# Fitting a minibinder to the edge of a thioesterase-like sheet

The surface this binder covered was the exposed edge of a beta sheet, together with a neighbouring helix and the start of the target's chain. It mixed charged side chains with hydrophobic ones. The target was a fluoroacetyl-CoA-specific thioesterase-like domain-containing protein, and the binder had 91 residues.

Target: MIVTAHNTAIAMGSGDLSVFATPAMIALMEKAAMELAAQYCEPGQTTVGTRVNVDHKRATAVGIEVEARAELVSQEGRKLTFRVVATDERGEIGSGEHDRFIVDREKFMSKL

Starting binder: MSISLTITFPNGNTVEATGRVRDNDESPRKILDMEALFTQKRKKGKPPRAQLVLHGRLVPADITLAEMRAEVIDFVARRFAEVADLADDDD

Backbone model:
């Protein structure tokens, strides 16, 4: 991901500075975890996010490249727990844990 | 425009990587979205260990497929040291 005028705190309404938004960092981390979680699904299954517990430790300017990494650290039945890390060219900008739950796609949608 | 590659190490560890270019409405440069799935084969009876990495890179608007492939290879190679045990079956 590149930090743009569209994913800044001021643009997303999560702050008043033109820096990489915390919700944008979390969305990138969740995308990495969600794509990894797909490897653990059977046909007809998907995952839903249930918890995010991360720190955003350093600001990143517009125009800078950002990376996210996800790793599965535990599975308890249908609950998947991921370590998630975001970095820019100068190092780590945020990290923490993310939980996802394996669900049957049709059943989950039918109960809304 | 997209490319993909798969690397299989002798110990059964794998890397599956893709690159996809998209427009950047803030610049004539484009964004190369890269992702890589690093999978470490584990001892018998253990599930594979895997990591997924997403990275975006600013690239020239006239980037070629060969240049995209080089970028994806470099992306994987630069992270090899961080996942060195993916090339090793010592678990």
């Amino acid at each position: 991901m590149i930090v743009t005028a569209h994913n800044t705190a001021i643009a997303m309404g999560s702050g008043d500075l033109s820096v990489f938004a915390t919700p944008a960092m979390i969305a990138l981390m969740e995308k990495a975890a969600m794509e990894l979680a797909a490897q653990y699904c059977e046909p007809g299954q998907t995952t839903v996010g249930t918890r995010v517990n991360v720190d955003h430790k350093r600001a990143t300017a517009v125009g800078i490249e950002v990376e996210a990494r996800a790793e599965l650290v535990s599975q308890e039945g249908r609950k998947l727990t991921f370590r998630v890390v975001a970095t820019d060219e100068r190092g780590e900008i945020g990290s923490g844990e993310h939980d996802r739950f394996i669900v049957d796609r049709e059943k989950f949608m039918s109960k809304l | 425009m997209s490319i993909s590659l798969t690397i299989t190490f002798p110990n059964g560890n794998t890397v599956e990587a893709t690159g996809r270019v998209r427009d950047n409405d803030e610049s004539p440069r484009k964004i190369l979205d890269m992702e890589a799935l690093f999978t470490q084969k584990r001892k018998k009876g253990k599930p594979p260990r895997a990591q997924l990495v997403l990275h975006g890179r600013l690239v020239p608007a006239d980037i070629t497929l060969a240049e995209m492939r080089a970028e994806v290879i470099d992306f994987v190679a630069r992270r090899f040291a961080e996942v060195a045990d993916l090339a090793d079956d010592d678990d």

Every structure and binding outcome here was predicted by computer rather than measured. At the start, the binder's fourth strand paired with the target's backbone at A68 and A70. Each candidate was made from the best design so far, and its mutations were carried forward only where stated.

Candidate 1. L52→I/G56→Y changed the fourth strand, where L52 lay against target A32, E35 and L36, and G56 grazed target M1 and I2. It seemed that the pair left predicted affinity lower. I52 kept its contacts, while Y56 reached target M1, I2 and L28. Binder L54 lost L28, so the tyrosine may have crowded it.

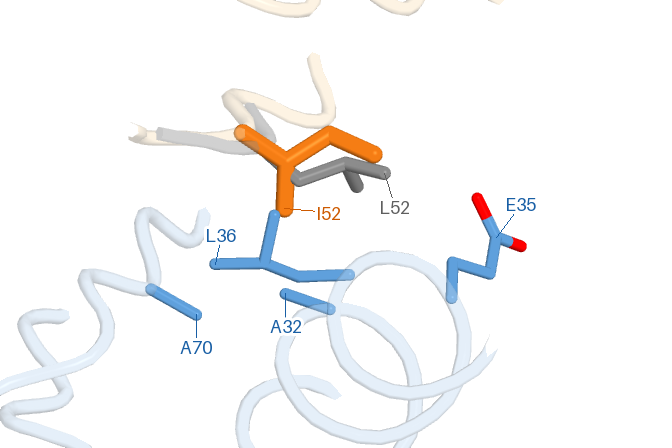
L52→I beside target A32, E35, L36 and A70, with the old side chain gray, the new one orange and the target blue. In every panel, a dashed line is a polar contact in that particular model; the discussion ignores those that don't recur across predictions.

Candidate 2. Here A50→K/H55→K was examined. On the fourth strand, A50 brushed target L36 and L72, and H55 hydrogen-bonded to target E65 and E67. Predicted binding was essentially unaffected. K50 hydrogen-bonded to target Q39 and K55 formed a salt bridge with E65, but binder E82 lost its bridge to target R69, perhaps evening the trade.

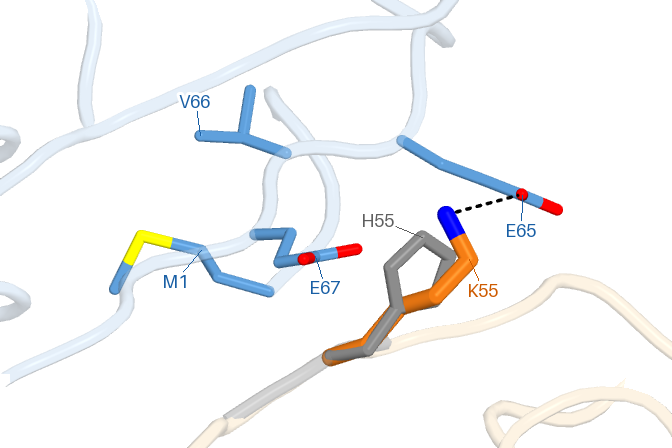
H55→K beside target M1, E65, V66 and E67.

Candidate 3. L52→Y/H55→M replaced the leucine facing the target's helix and the histidine bonded to its glutamates. The pair was binding-neutral in the prediction. Y52 kept the helix contacts and M55 rested against target E65 and E67, suggesting that packing could stand in for the histidine's hydrogen bonds.

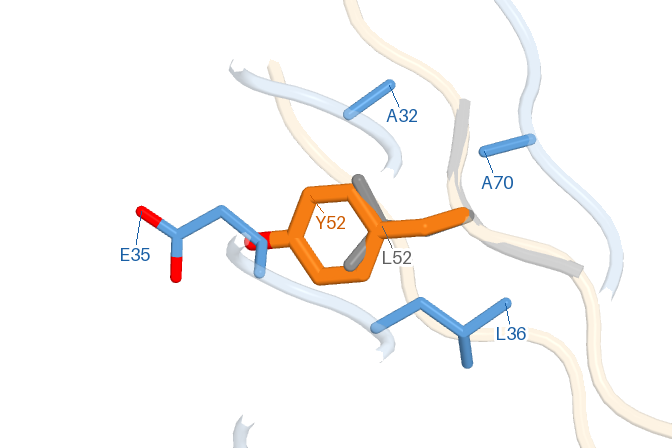
L52→Y beside target A32, E35, L36 and A70.

Candidate 4. D33→E/L52→M lengthened a third-strand acid that had no steady contact and again replaced the helix-facing leucine. It seemed to enhance predicted affinity, and both mutations were kept. E33 hydrogen-bonded to the backbone of target M1, M52 retained leucine's partners, and binder E35 gained a salt bridge to target K31. Glutamate's reach or methionine's flexibility could have helped.

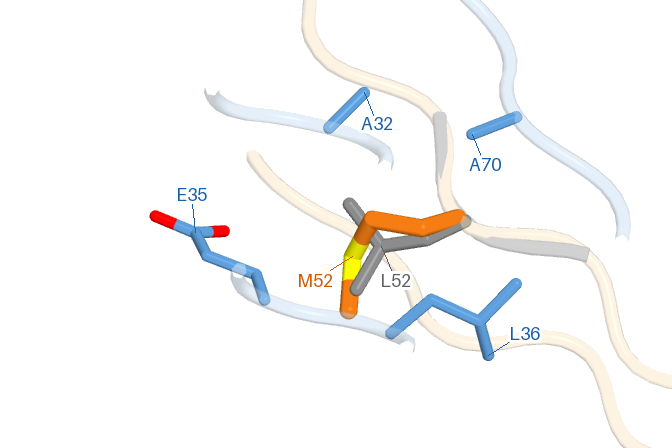
L52→M beside target A32, E35, L36 and A70.

Candidate 5. E26→D/T39→I/A70→Q/R79→D ranged across the binder. Loop residue E26 touched target T4 and A5, helix residue R79 bridged to target E67, and T39 and A70 had no steady partners. Modelled engagement improved, and all four were kept. D26 preserved the loop contacts, while I39 and Q70 stayed clear. D79 sat near the like-charged E67 but formed a salt bridge and a backbone hydrogen bond with target R69. Removing an arginine from beside R69 may have eased repulsion.

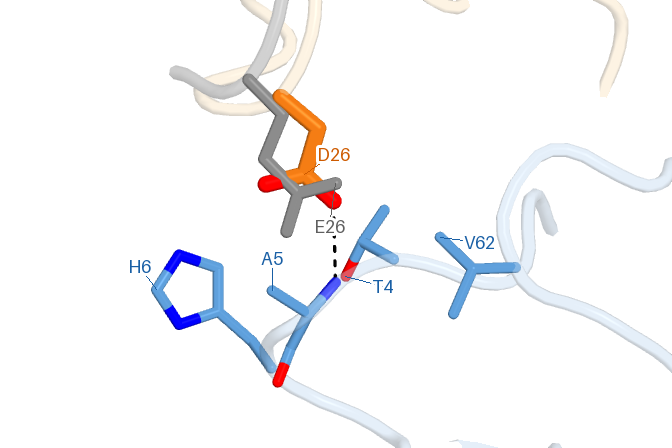
E26→D beside target T4, A5, H6 and V62.

Candidate 6. E35→R/M52→P/V53→T altered the binder's bridge to target K31, its helix-facing methionine, and a valine lying against target E67 and R69. Predicted affinity came out far lower, and the binder could not be placed reliably. Proline lacks the backbone NH used in strand pairing, and arginine could repel K31, so either might have contributed.

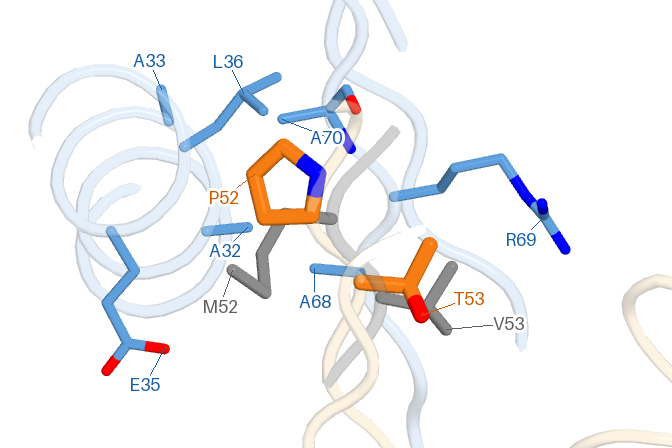
M52→P/V53→T laid onto the earlier design's pose, near target A32, E35, L36, R69 and A70.

Candidate 7. Next came E33→R/L58→V. Binder E33 had bonded to the backbone of target M1, and L58 had leaned on target I2. Predicted binding was diminished. V58 kept I2 and made a backbone hydrogen bond to target E65, but R33 lost M1 and approached target K31, a plausible source of repulsion. The binder's loop also let go of target T4, A5 and H6.

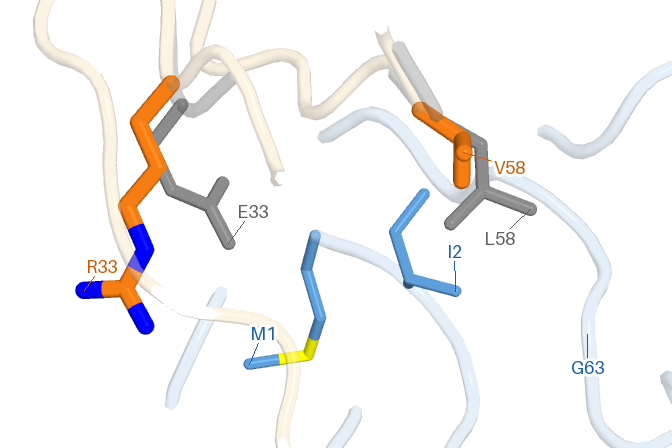
E33→R/L58→V beside target M1, I2 and G63.

Candidate 8. V53→I/G56→A/D79→N enlarged the valine over target E67 and R69, added a methyl near target M1, and neutralized the aspartate paired with R69. The set was a predicted loss for binding. I53 kept its partners and A56 touched target M1 and I2, but N79 lost R69 and the binder's loop shed some contacts. Those losses probably outweighed the added packing.

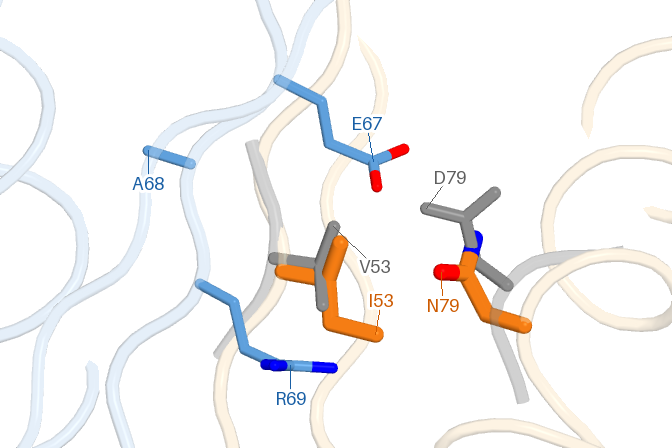
V53→I/D79→N beside target E67, A68 and R69.

Candidate 9. L37→P/H55→R replaced a third-strand leucine resting on target Q39 and the histidine bonded to target E65 and E67. It seemed to diminish predicted affinity. R55 formed a salt bridge with E67, while P37 hardly reached Q39. Proline may also have distorted the binder's own sheet.

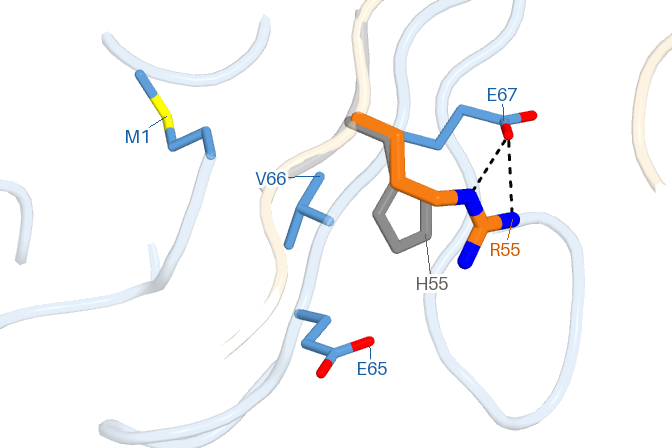
H55→R beside target M1, E65, V66 and E67.

Candidate 10. P47→L/R69→E changed a binder loop position and a binder helix position, neither in steady contact with the target. Modelled engagement improved, and both were kept. L47 settled against target L72, V73 and S74, and binder A50 also gained L72, while E69 stayed out of the interface. A longer footprint may have helped, though an indirect effect of losing the proline or reversing the charge was also possible.

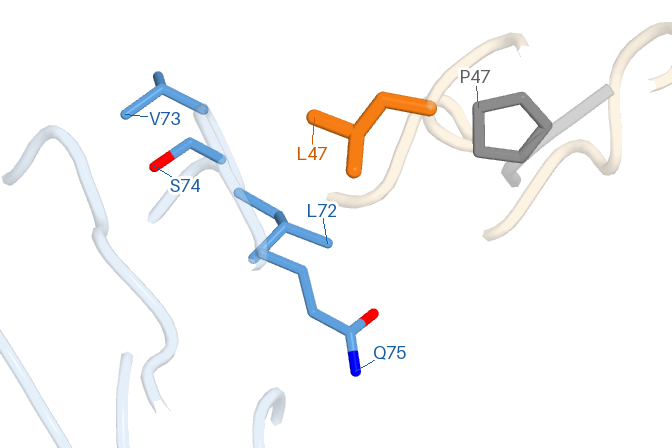
P47→L beside target L72, V73, S74 and Q75.

Candidate 11. D26→L/I39→Y/H55→K replaced the aspartate bonded to the backbone of target A5, an isoleucine now touching target Q39, and the glutamate-binding histidine. It appeared to leave predicted affinity far lower. The binder shifted: L26 only grazed target T4 and A5, Y39 met target Y40, and K55 lay against target E67 without bonding to it. Contacts elsewhere with target M1, L36 and L72 disappeared. Lost polar anchors, added bulk or both may have moved it.

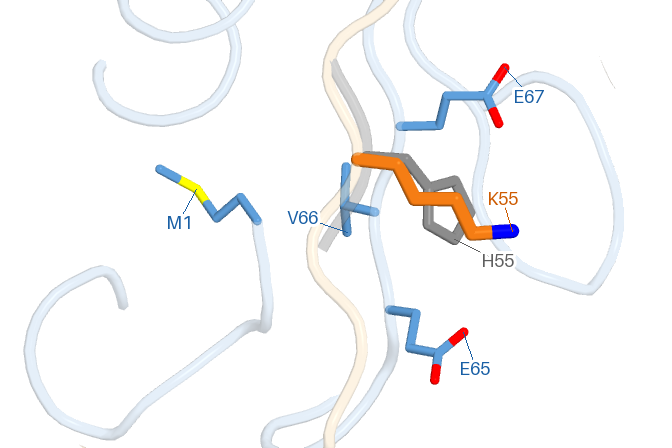
H55→K beside target M1, E65, V66 and E67.

Candidate 12. Here I39→F/A50→L/D79→E/F80→I was examined. Binder I39 touched target Q39, A50 fitted against target L36 and paired with the backbone of L72, D79 bonded to target R69, and F80 skimmed that arginine. Predicted binding was greatly diminished, with no dependable placement of the binder. Larger side chains at 39 and 50 might have overfilled the space beside the target's helix.

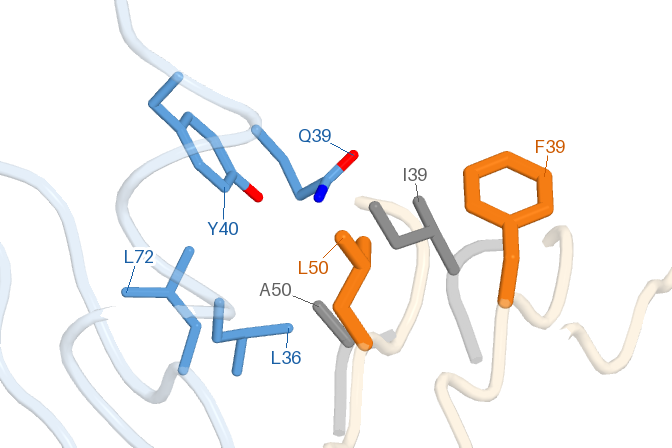
I39→F/A50→L beside target L36, Q39, Y40 and L72.

Candidate 13. D25→P/Q51→E changed a loop aspartate hydrogen-bonded to target H6 and a fourth-strand glutamine hydrogen-bonded to target R69. The pair was predicted to be binding-neutral. P25 nestled against target T4 and H6. E51 formed a salt bridge with R69 but sat close to target E71, so attraction and repulsion may have cancelled.

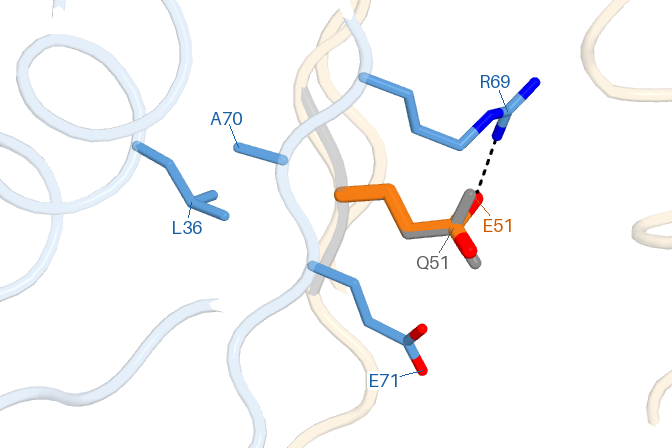
Q51→E beside target L36, R69, A70 and E71.

Candidate 14. E33→V/A50→M/L54→K/R57→Y altered the binder's strands. E33 bonded to target M1, A50 sat by target L36 and L72, L54 nested among target L28, K31 and A32, and R57 bridged to target E65. The set seemed to diminish predicted affinity sharply, and no trustworthy complex emerged. Lysine in a largely hydrophobic site beside K31 was a plausible cause, alongside lost polar bonds and added bulk at 50.

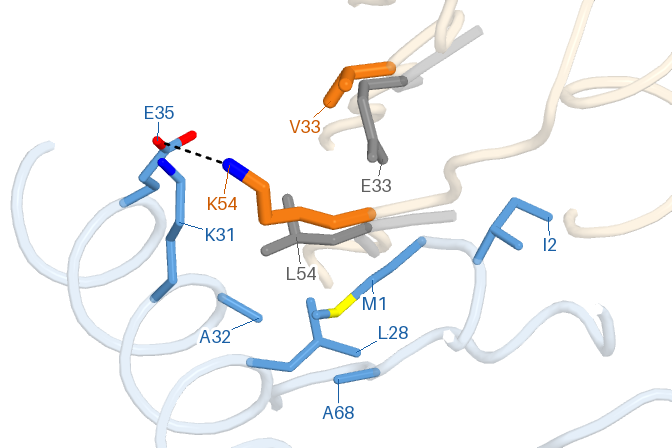
E33→V/L54→K beside target M1, I2, L28, K31 and A32.

Candidate 15. L54→S/G56→P shrank that same nested leucine and replaced the glycine near target M1 and I2. Modelled engagement was greatly reduced. S54 kept its backbone pairing with target A68 but lost the helix contacts. P56 touched target M1, I2, E65 and V66, while binder E33 and H55 lost their bonds to M1 and E65. Both the vacated space and a proline in the strand could have hurt.

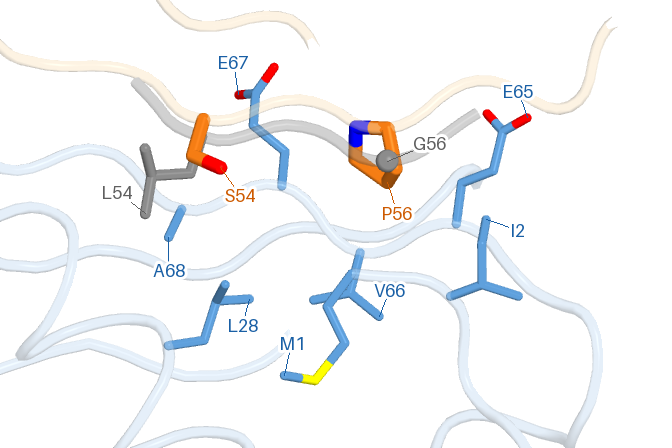
L54→S/G56→P beside target M1, I2, L28, E65, V66 and A68.

Candidate 16. D25→P/Q51→E/E82→H repeated the mutations facing target H6 and R69, and also replaced a helix glutamate bridged to R69. It appeared to leave predicted affinity higher, and all three were kept. P25 again touched target T4 and H6, E51 bridged to R69, and H82 scarcely reached it. Only E82→H distinguished this from candidate 13, so it tipped the balance in this setting. Removing a competing acid may have let E51 pair better with R69 and avoid the charge of target E71.

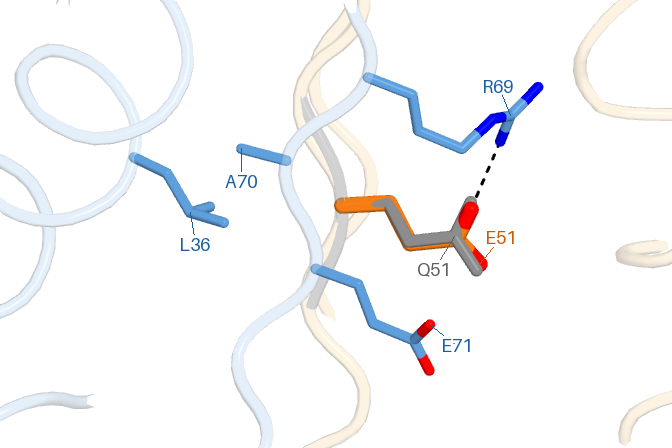
Q51→E beside target L36, R69, A70 and E71.

Candidate 17. Next came D26→E/L54→Q, at the loop residue on target T4 and A5 and the leucine among target L28, K31 and A32. Predicted binding was greatly diminished. E26 kept the loop contacts. Q54 hydrogen-bonded to target E35 but lost L28, and binder E33 lost target M1. A polar side chain at 54 seemed the likelier cause, although it was not tried alone.

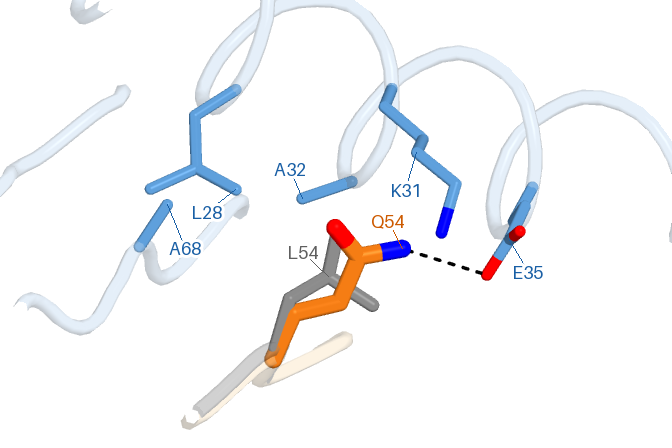
L54→Q beside target L28, K31, A32, E35 and A68.

Candidate 18. A50→F/H55→R/F80→Y enlarged the alanine by target L36, the histidine bonded to target E65 and E67, and the phenylalanine skimming target R69. It was a large predicted loss for binding. F50 pressed on target L36, Q39 and Y40 but no longer paired with target L72. R55 bridged to E65, and Y80 had no steady partner. Binder I39 lost Q39 and L47 lost target L72 and V73, suggesting that the ring at 50 pried this end open.

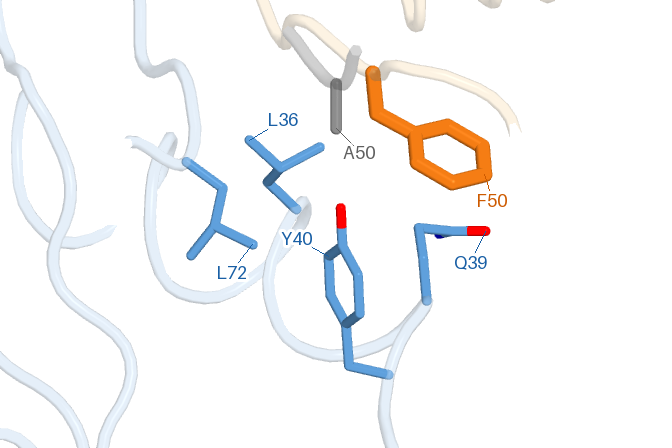
A50→F beside target L36, Q39, Y40 and L72.

Candidate 19. L47→D/E51→D replaced the leucine on target L72, V73 and S74 and shortened the acid bridged to target R69. It seemed to leave predicted affinity intact. D47 made no steady contact, and D51 kept the bridge despite lying near target E71. Binder P48 picked up L72 and I39 reached target L36 and Y40, which may have compensated for the missing leucine.

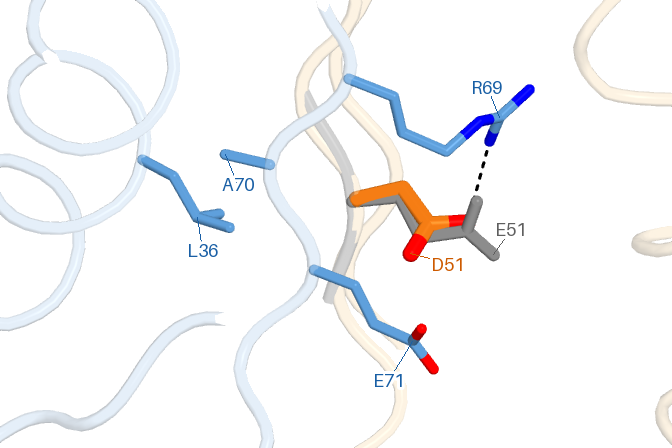
E51→D beside target L36, R69, A70 and E71.

The best design overall was candidate 16, which also carried the mutations of candidates 4, 5 and 10. It was predicted to bind far better than the starting design, with a confidently modelled interface.

Final binder: MSISLTITFPNGNTVEATGRVRDNPDSPRKILEMEALFIQKRKKGKLPRAEMVLHGRLVPADITLAEMEQEVIDFVARDFAHVADLADDDD

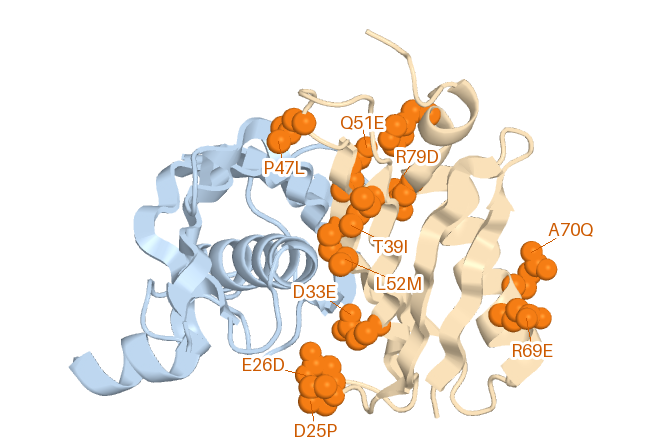
The whole final complex, with the target pale blue, the binder pale orange and the side chains that differ from the start shown as orange spheres.

The predictions favored a binder strand paired through positions 50, 52 and 54 with the backbone of target L72, A70 and A68. Leucine suited position 54, against target L28, K31 and A32, and every candidate with a polar or charged replacement fared far worse. Position 52 was more permissive: methionine was retained, and tyrosine appeared to be tolerated. Alanine suited 50, where an early lysine was tolerated but large hydrophobic residues accompanied steep predicted losses.

Around that core, the predictions favored acids at binder 51 and 79 near target R69, without another at 82, and glutamates at 33 and 35 for target M1 and K31. Binder H55 and R57 met the acidic patch of target E65 and E67, while P25 and D26 covered target T4 to H6. Binder I31 and L58 supplied hydrophobic packing on target I2, and the packing of L47 at the far end seemed replaceable.

Because the mutations came in groups, these preferences remained inferences. On that footing, the predictions argued against proline in the contacting strands, arginine near target K31, polarity at binder 54, hydrophobic bulk at 50, aromatic rings at 39 and anything larger than glycine at 56.